Mutating a helical minibinder against a ParA family protein

The target is a ParA family protein from Streptomycetaceae, possibly a single domain of it: MIIAHISPRTGGKTTSAGWQAHALHERGYPVIAYEADYSRQLTEWDTQAGGFPFPLQQQASPLFYKNVPPTMNPGQIGVVDCGHAEDHRTIVQSVLRVADLAILNTAPTTADIDRIERLPVRDLIDGIAVLRRDGAPPPTWVLLNRTVASAKATKQYREYLEDDLGWNVFTTTIPHRQMYAQSMLEPVTAKGSAYDALVTEMIERGLLPKTEDSR

The starting binder has 64 residues: SLEERLEERKKRFPRYGRDIAALEAELEEMRDDRARARARDMIRFFQRKEREAGAEIIRLRAAL

Folding the sequences together gives this model.
Amino acid sequence: MIIAHISPRTGGKTTSAGWQAHALHERGYPVIAYEADYSRQLTEWDTQAGGFPFPLQQQASPLFYKNVPPTMNPGQIGVVDCGHAEDHRTIVQSVLRVADLAILNTAPTTADIDRIERLPVRDLIDGIAVLRRDGAPPPTWVLLNRTVASAKATKQYREYLEDDLGWNVFTTTIPHRQMYAQSMLEPVTAKGSAYDALVTEMIERGLLPKTEDSR
Amino acid sequence: SLEERLEERKKRFPRYGRDIAALEAELEEMRDDRARARARDMIRFFQRKEREAGAEIIRLRAAL
């Protein structure tokens, strides 16, 4: 299974990719991470943390769709840190061509929501369908990150994204906290985090492959 | 069709007013500066969407 973390611009996709990979690994999924961004932020994190507890590969290439799937083990979950859709369209398209799930990372701010509404991110995702084996766009879910304490305000942005713009939106949100903003210097323990709660929601929604037992 | 688009906009239009009112009520209860700033930003966002939807309803009715 391939999970693509994307954003229209800088939107916390590297943080989300790294934390989700750790949360999935701690839940017993066989995880591999893919660096698909020329910035190499995920790779730098792996180095600074003394090595992730799962493999990391460099795959920032427009040939991702061809080179990566044949190298994956059966049942393995690939977590991909994509480049920005605005700057690295060909790499992002290559990942989306083979992604089983896309996660669109955005903050619940006017600027970020306007960028999603006005930028052709949906056209990029829908437009790759003709190159996919199933002829359909990858299932895409919005993850609201860097949230501040206002459950009503966050709910209203979620409803706008769902009802007015037609996105699938996770109920789980990632709060704006130091532990997420500064994690790229340290090893991660994801149990009990917002990203651990996200994995629970993904299981409940049927977005992850079945495991023998999570309990 | 223009008629279907008009009906969709008319259904959504009252929700912007309700969202603004809910945010204004929540803003009165907030103490945290970052949360208050986010709520004000959202009020301005929905006020803009309300104006745009209202203007679109007028244009769509004039075209029909």

The site of interest is mostly helical. Target residues T110, I113, D114 and E117 form one stretch, and K152, A153, Q156, Y157, Y160, D163 and D164 form another, with loop residues V148 and S150 nearby. All structures and effects on binding here are computed rather than measured, and may be mistaken.

Each mutant is compared with the parent sequence, meaning the best design so far. At first this is the starting binder, which cannot be placed reliably on the target.

Mutant 1. K49L, in the binder's second helix, is predicted to be damaging. A flexible, positively charged lysine becomes a hydrophobic leucine. Neither version has a dependable position on the target, so contacts cannot explain the loss, and K49 stays.

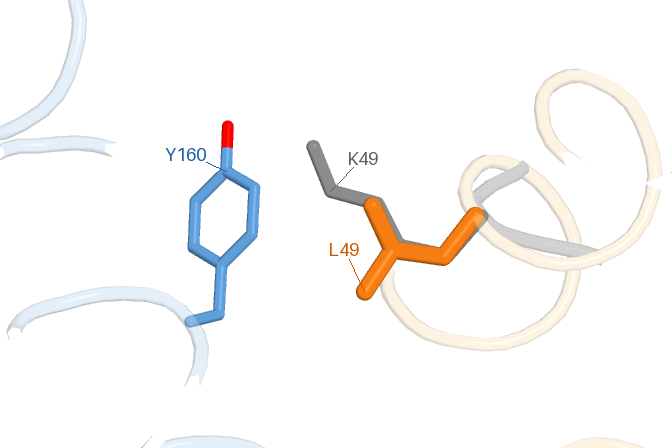
K49L near target Y160, with the old binder laid onto the new pose; in close-ups the old side chain is gray, the new one orange and target residues blue. Throughout, dashed lines are the polar contacts of just the one model drawn; a bond that most other predictions lack is treated as absent in the text.

Mutant 2. K49V is predicted to be tolerated, with no real gain. Whereas the lysine had no assignable contacts, the valine rests against target Y160, a reasonable partner for a small hydrophobic group. Valine and leucine both remove the charge yet fare differently, which suggests that size or shape also matters here. The mutation is not carried forward.

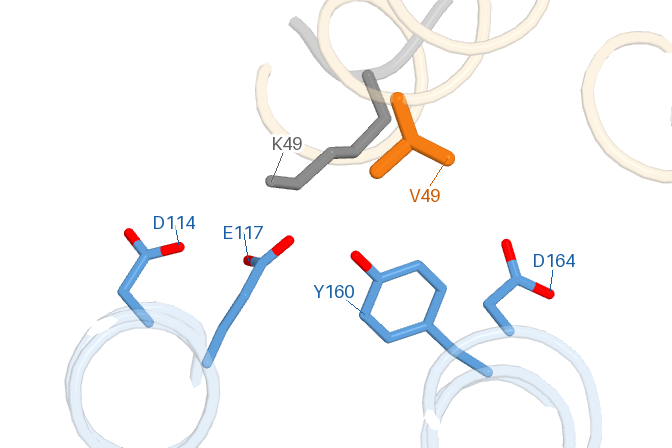
K49V with target D114, E117, Y160 and D164.

Mutant 3. For F45K, also in the second helix, the predicted effect is negative. The binder's placement is uncertain before and after. Trading an aromatic ring for a charged chain may remove useful hydrophobic surface, and the parent sequence keeps F45.

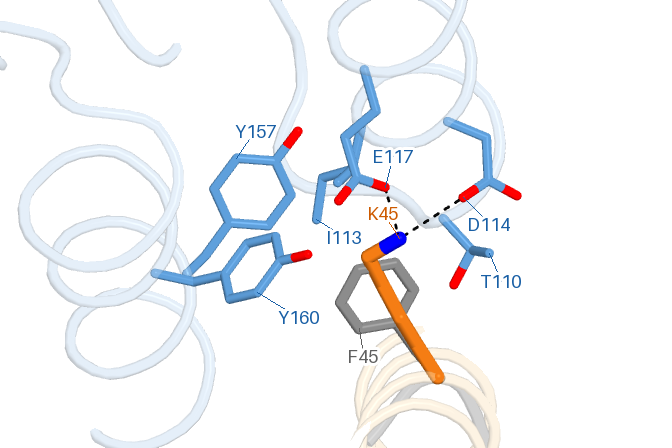
F45K with target T110, I113, D114, E117, Y157 and Y160.

Mutant 4. R34V, earlier in the second helix, is predicted to be harmless. The arginine had no reliable partner, while the valine meets target loop residue V148. This pairing of small hydrophobic groups brings no evident advantage, so R34 remains.

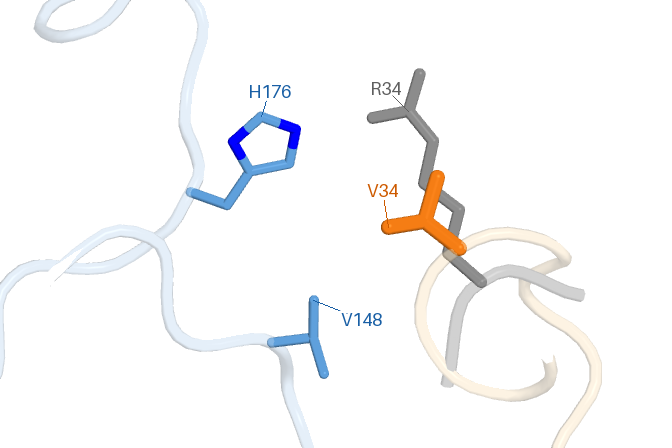
R34V with target V148 and H176.

Mutant 5. The F45Y mutant is predicted to bind more weakly and is set aside. Tyrosine keeps the ring and adds a hydroxyl, and no trustworthy arrangement emerges with either residue. Together with F45K, this suggests that binder position 45 disfavors polar groups.

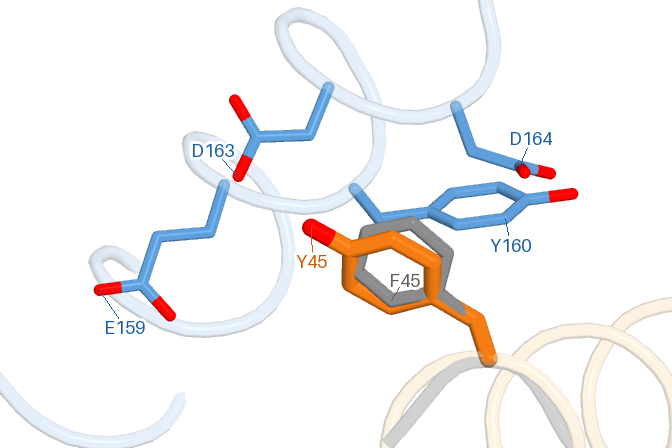
F45Y with target E159, Y160, D163 and D164, the old binder laid onto the new pose.

Mutant 6. R12Y, in the binder's first helix, is predicted to be harmful. It removes a positive charge that could suit an acidic site, but that explanation is tentative because neither binder docks convincingly. R12 is retained.

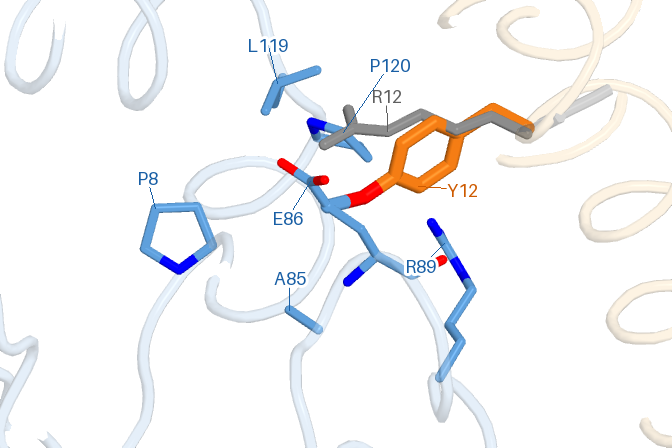
R12Y with target P8, A85, E86, R89, L119 and P120, the old binder laid onto the new pose.

Mutant 7. R15H, a little further along the first helix, has a negative predicted effect. Histidine is shorter than arginine and mostly uncharged at neutral pH, so it would be a poorer partner for carboxylates. There are no dependable contacts against which to check that idea. The parent sequence keeps R15.

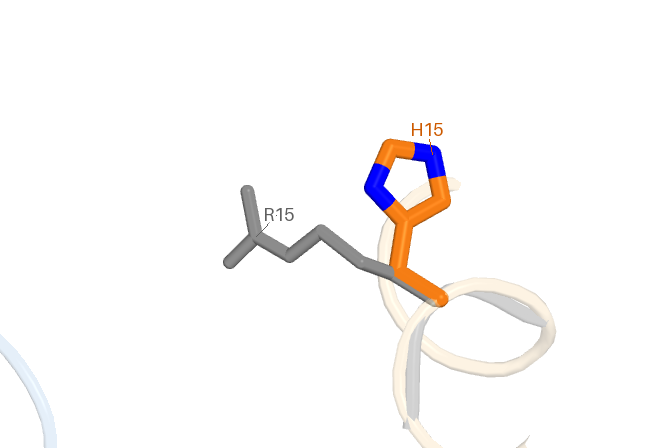
R15H, the old binder laid onto the new pose, with no target residue close enough to draw.

Mutant 8. D41E, in the second helix, is predicted to be tolerated. Glutamate preserves the negative charge and extends it by one methylene group. How the binder sits remains unresolved, and the mutation is not adopted.

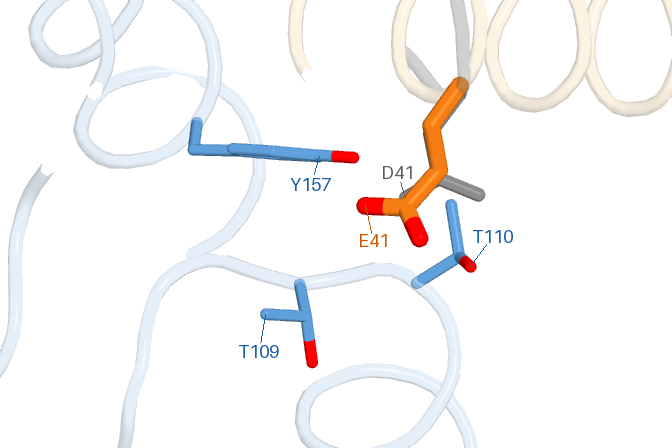
D41E with target T109, T110 and Y157.

Mutant 9. With F46L, in the same helix, predicted binding is about unchanged. Leucine keeps the position hydrophobic without the ring. Since neither version is reliably placed, this says little about what a formed interface needs here. F46 stays.

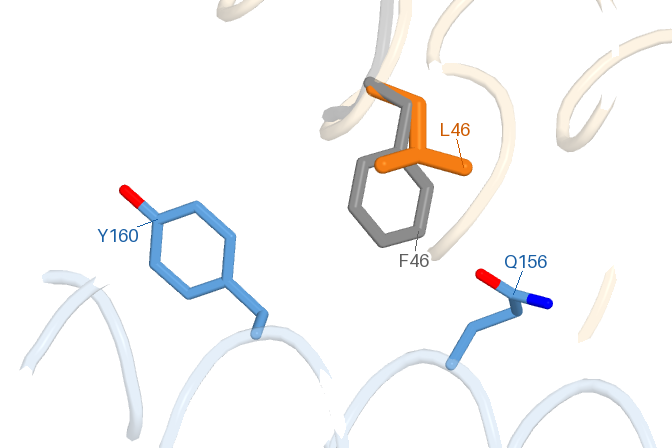
F46L with target Q156 and Y160.

Mutant 10. M42Q, in the second helix, is predicted to be highly advantageous. The methionine version had no settled position, whereas the glutamine version takes up a defined one. Binder Q42 hydrogen bonds to the backbone of target A153 and to target Q156, and lies against target A153 and Y157. Glutamine is about as long as methionine but ends in an amide that can both donate and accept hydrogen bonds. These directional bonds plausibly fix the binder's alignment along the target helix. This mutant becomes the parent sequence.

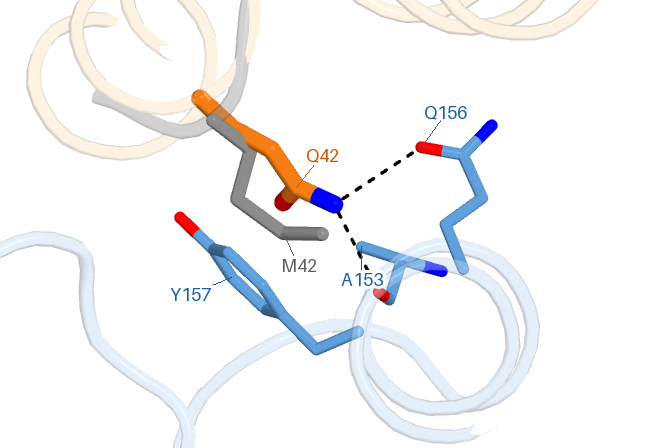
M42Q with target A153, Q156 and Y157.

Mutant 11. Adding D19N, in the first helix, gives a design predicted to bind more tightly. Both residues touch target Q156 and make a backbone hydrogen bond with it. The aspartate, however, sits close to the negative charge of target E159, so the similarly shaped, neutral asparagine probably relieves a repulsion. Elsewhere, binder R12 moves its hydrogen bond from the backbone of target D163 to that of D164. Binder Y16 settles against target D164, while binder R12 and R15 no longer pack against target D163. The parent sequence now carries D19N/M42Q.

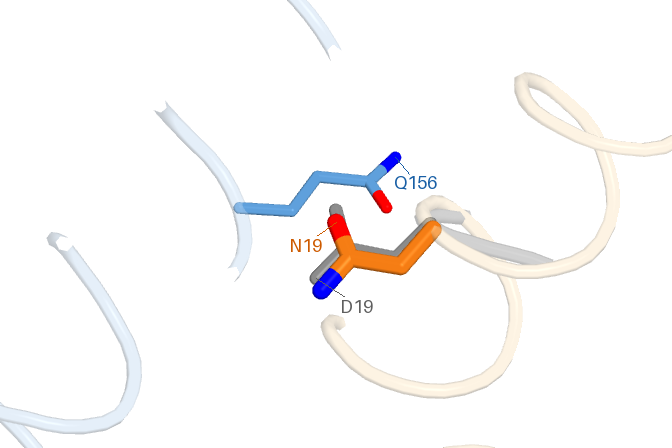
D19N with target Q156.

Mutant 12. F45D is predicted to be severely damaging. In the parent sequence, the phenylalanine nestles among target T110, I113, D114, Y157 and Y160, bridging both helical stretches of the site. With aspartate, the binder loses its defined placement. A short carboxylate probably cannot fill this space, and it would bring negative charge close to target D114. Lysine and tyrosine also fared worse here, consistent with a need for a wholly nonpolar side chain. F45 is kept.

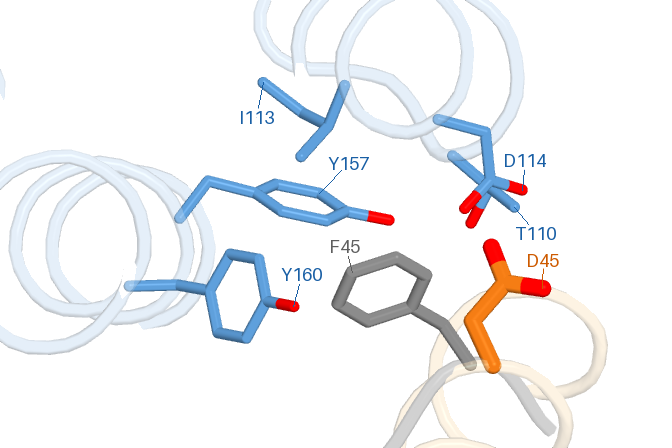
F45D with target T110, I113, D114, Y157 and Y160, the mutant laid onto the earlier design's pose.

Mutant 13. The predicted effect of D41I is negative. Binder D41 makes a backbone hydrogen bond with target T110, whereas isoleucine only leans on that residue. The hydrogen bond from binder R12 also returns from the backbone of target D164 to that of D163, and binder Y16 stops packing against target D164. Given that glutamate was tolerated, albeit in the starting binder, position 41 may prefer a polar or acidic residue to a branched hydrophobic one. D41 stays.

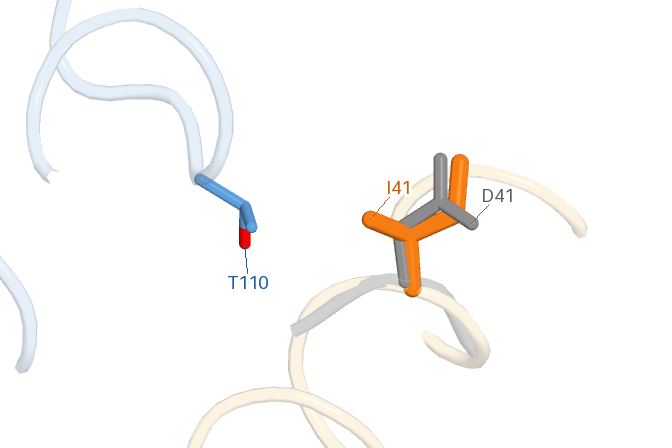
D41I with target T110.

Mutant 14. E29Q, in the first helix, is predicted to be harmless. Neither residue makes lasting contact with the target. Unlike D19N, this mutation removes a negative charge that has no apparent conflict to relieve, and it is not carried forward.

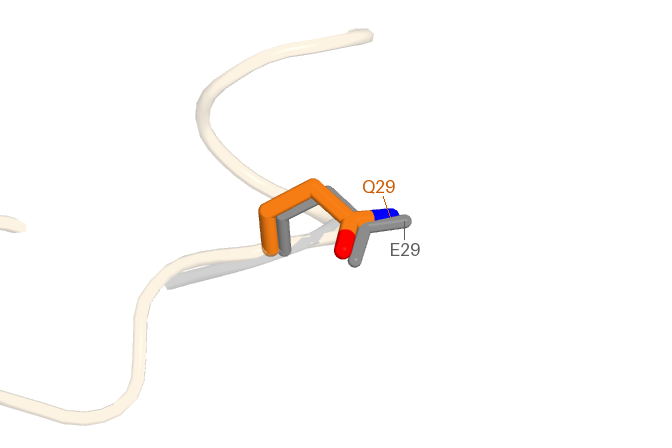
E29Q, with no target residue close enough to draw.

Mutant 15. K10Q, also in the first helix, has a neutral predicted effect. Neither side chain engages the target steadily. Binder R12 shifts its hydrogen bond from the backbone of target D164 to that of D163 and packs there, while binder Y16 loses its packing against target D164. Much the same shift accompanied D41I, and its reverse accompanied D19N, so it is unlikely to explain either outcome alone. The parent sequence is unchanged.

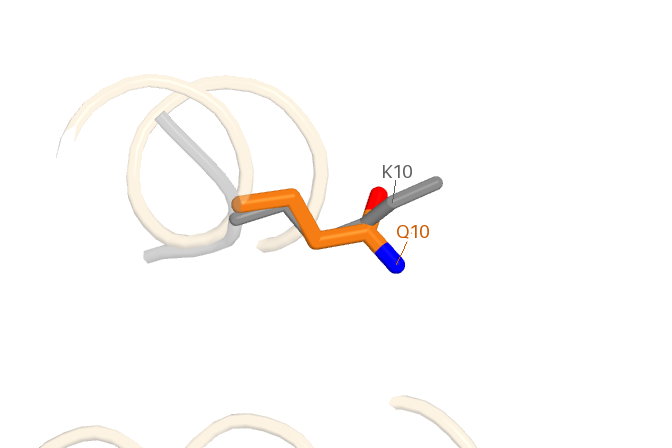
K10Q, with no target residue near enough to show.

Mutant 16. E3R, near the start of the first helix, is predicted to be tolerated. The position has no persistent target partner before or after, which probably explains why even a charge reversal matters so little. E3 remains.

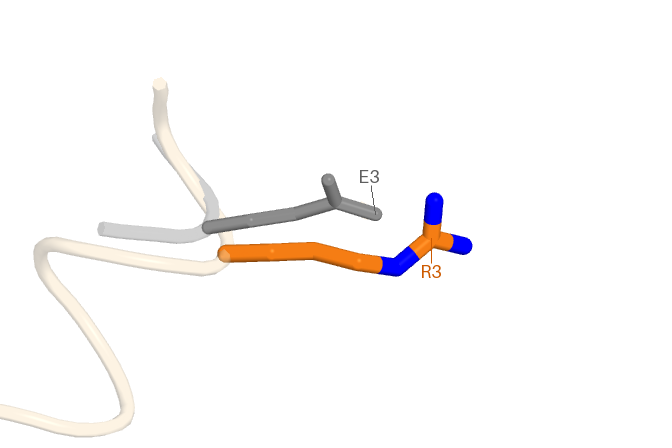
E3R, with no target residue within drawing range.

Mutant 17. The A39L mutant is predicted to bind about as well as the parent sequence. Although it shares a helix with binder Q42, neither alanine nor the larger leucine holds a contact with the target. The extra hydrophobic surface seems to go unused, and A39 is retained.

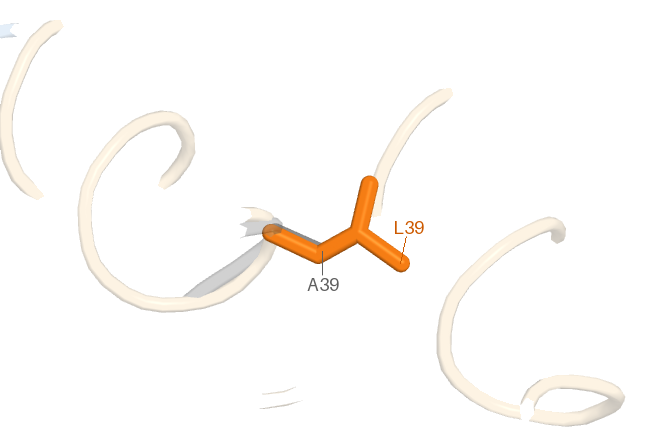
A39L, with no target residue close enough to draw.

The best design overall is D19N/M42Q, which has a confidently modelled interface and is predicted to bind far more tightly than the starting binder: SLEERLEERKKRFPRYGRNIAALEAELEEMRDDRARARARDQIRFFQRKEREAGAEIIRLRAAL

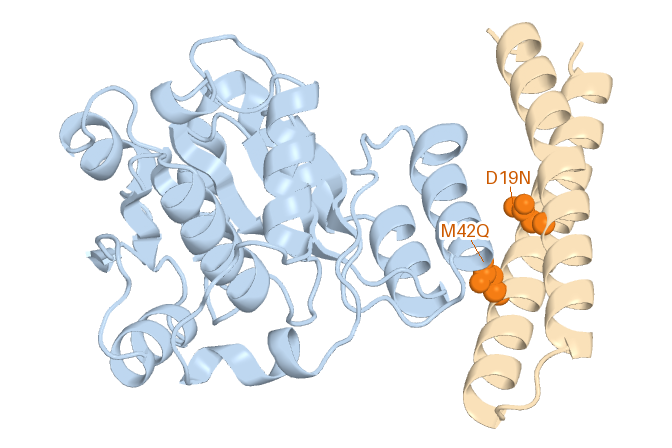
The whole final complex, with the target pale blue, the binder pale orange and the side chains changed by D19N/M42Q as orange spheres.

The predictions favor a binder that combines a nonpolar anchor with well-placed hydrogen bonds. Binder position 45 calls for phenylalanine, set among target T110, I113, D114, Y157 and Y160. Position 42 calls for glutamine, which bonds to target A153 and Q156. Around them, binder F46 lies against target Q156 and Y160, binder Y16 against target Y160 and D164, and binder L23 against target Q156. A neutral amide suits binder position 19 better than an acid.

Positive side chains complement the site's acidic residues in the model. Binder R15 forms salt bridges with target D163 and D164, binder R48 with target D114, and binder K49 with target E117, while binder R12 hydrogen bonds to the target backbone at D164. Binder E26, R38 and D41 reach target S150, V148 and T110, respectively.

The predictions argue against charge or added polarity at binder position 45, an acid near target E159, isoleucine at 41, leucine at 49, tyrosine at 12 and histidine at 15. The mutations tried at binder positions 3, 10, 29 and 39, which lack lasting target contacts, make little predicted difference.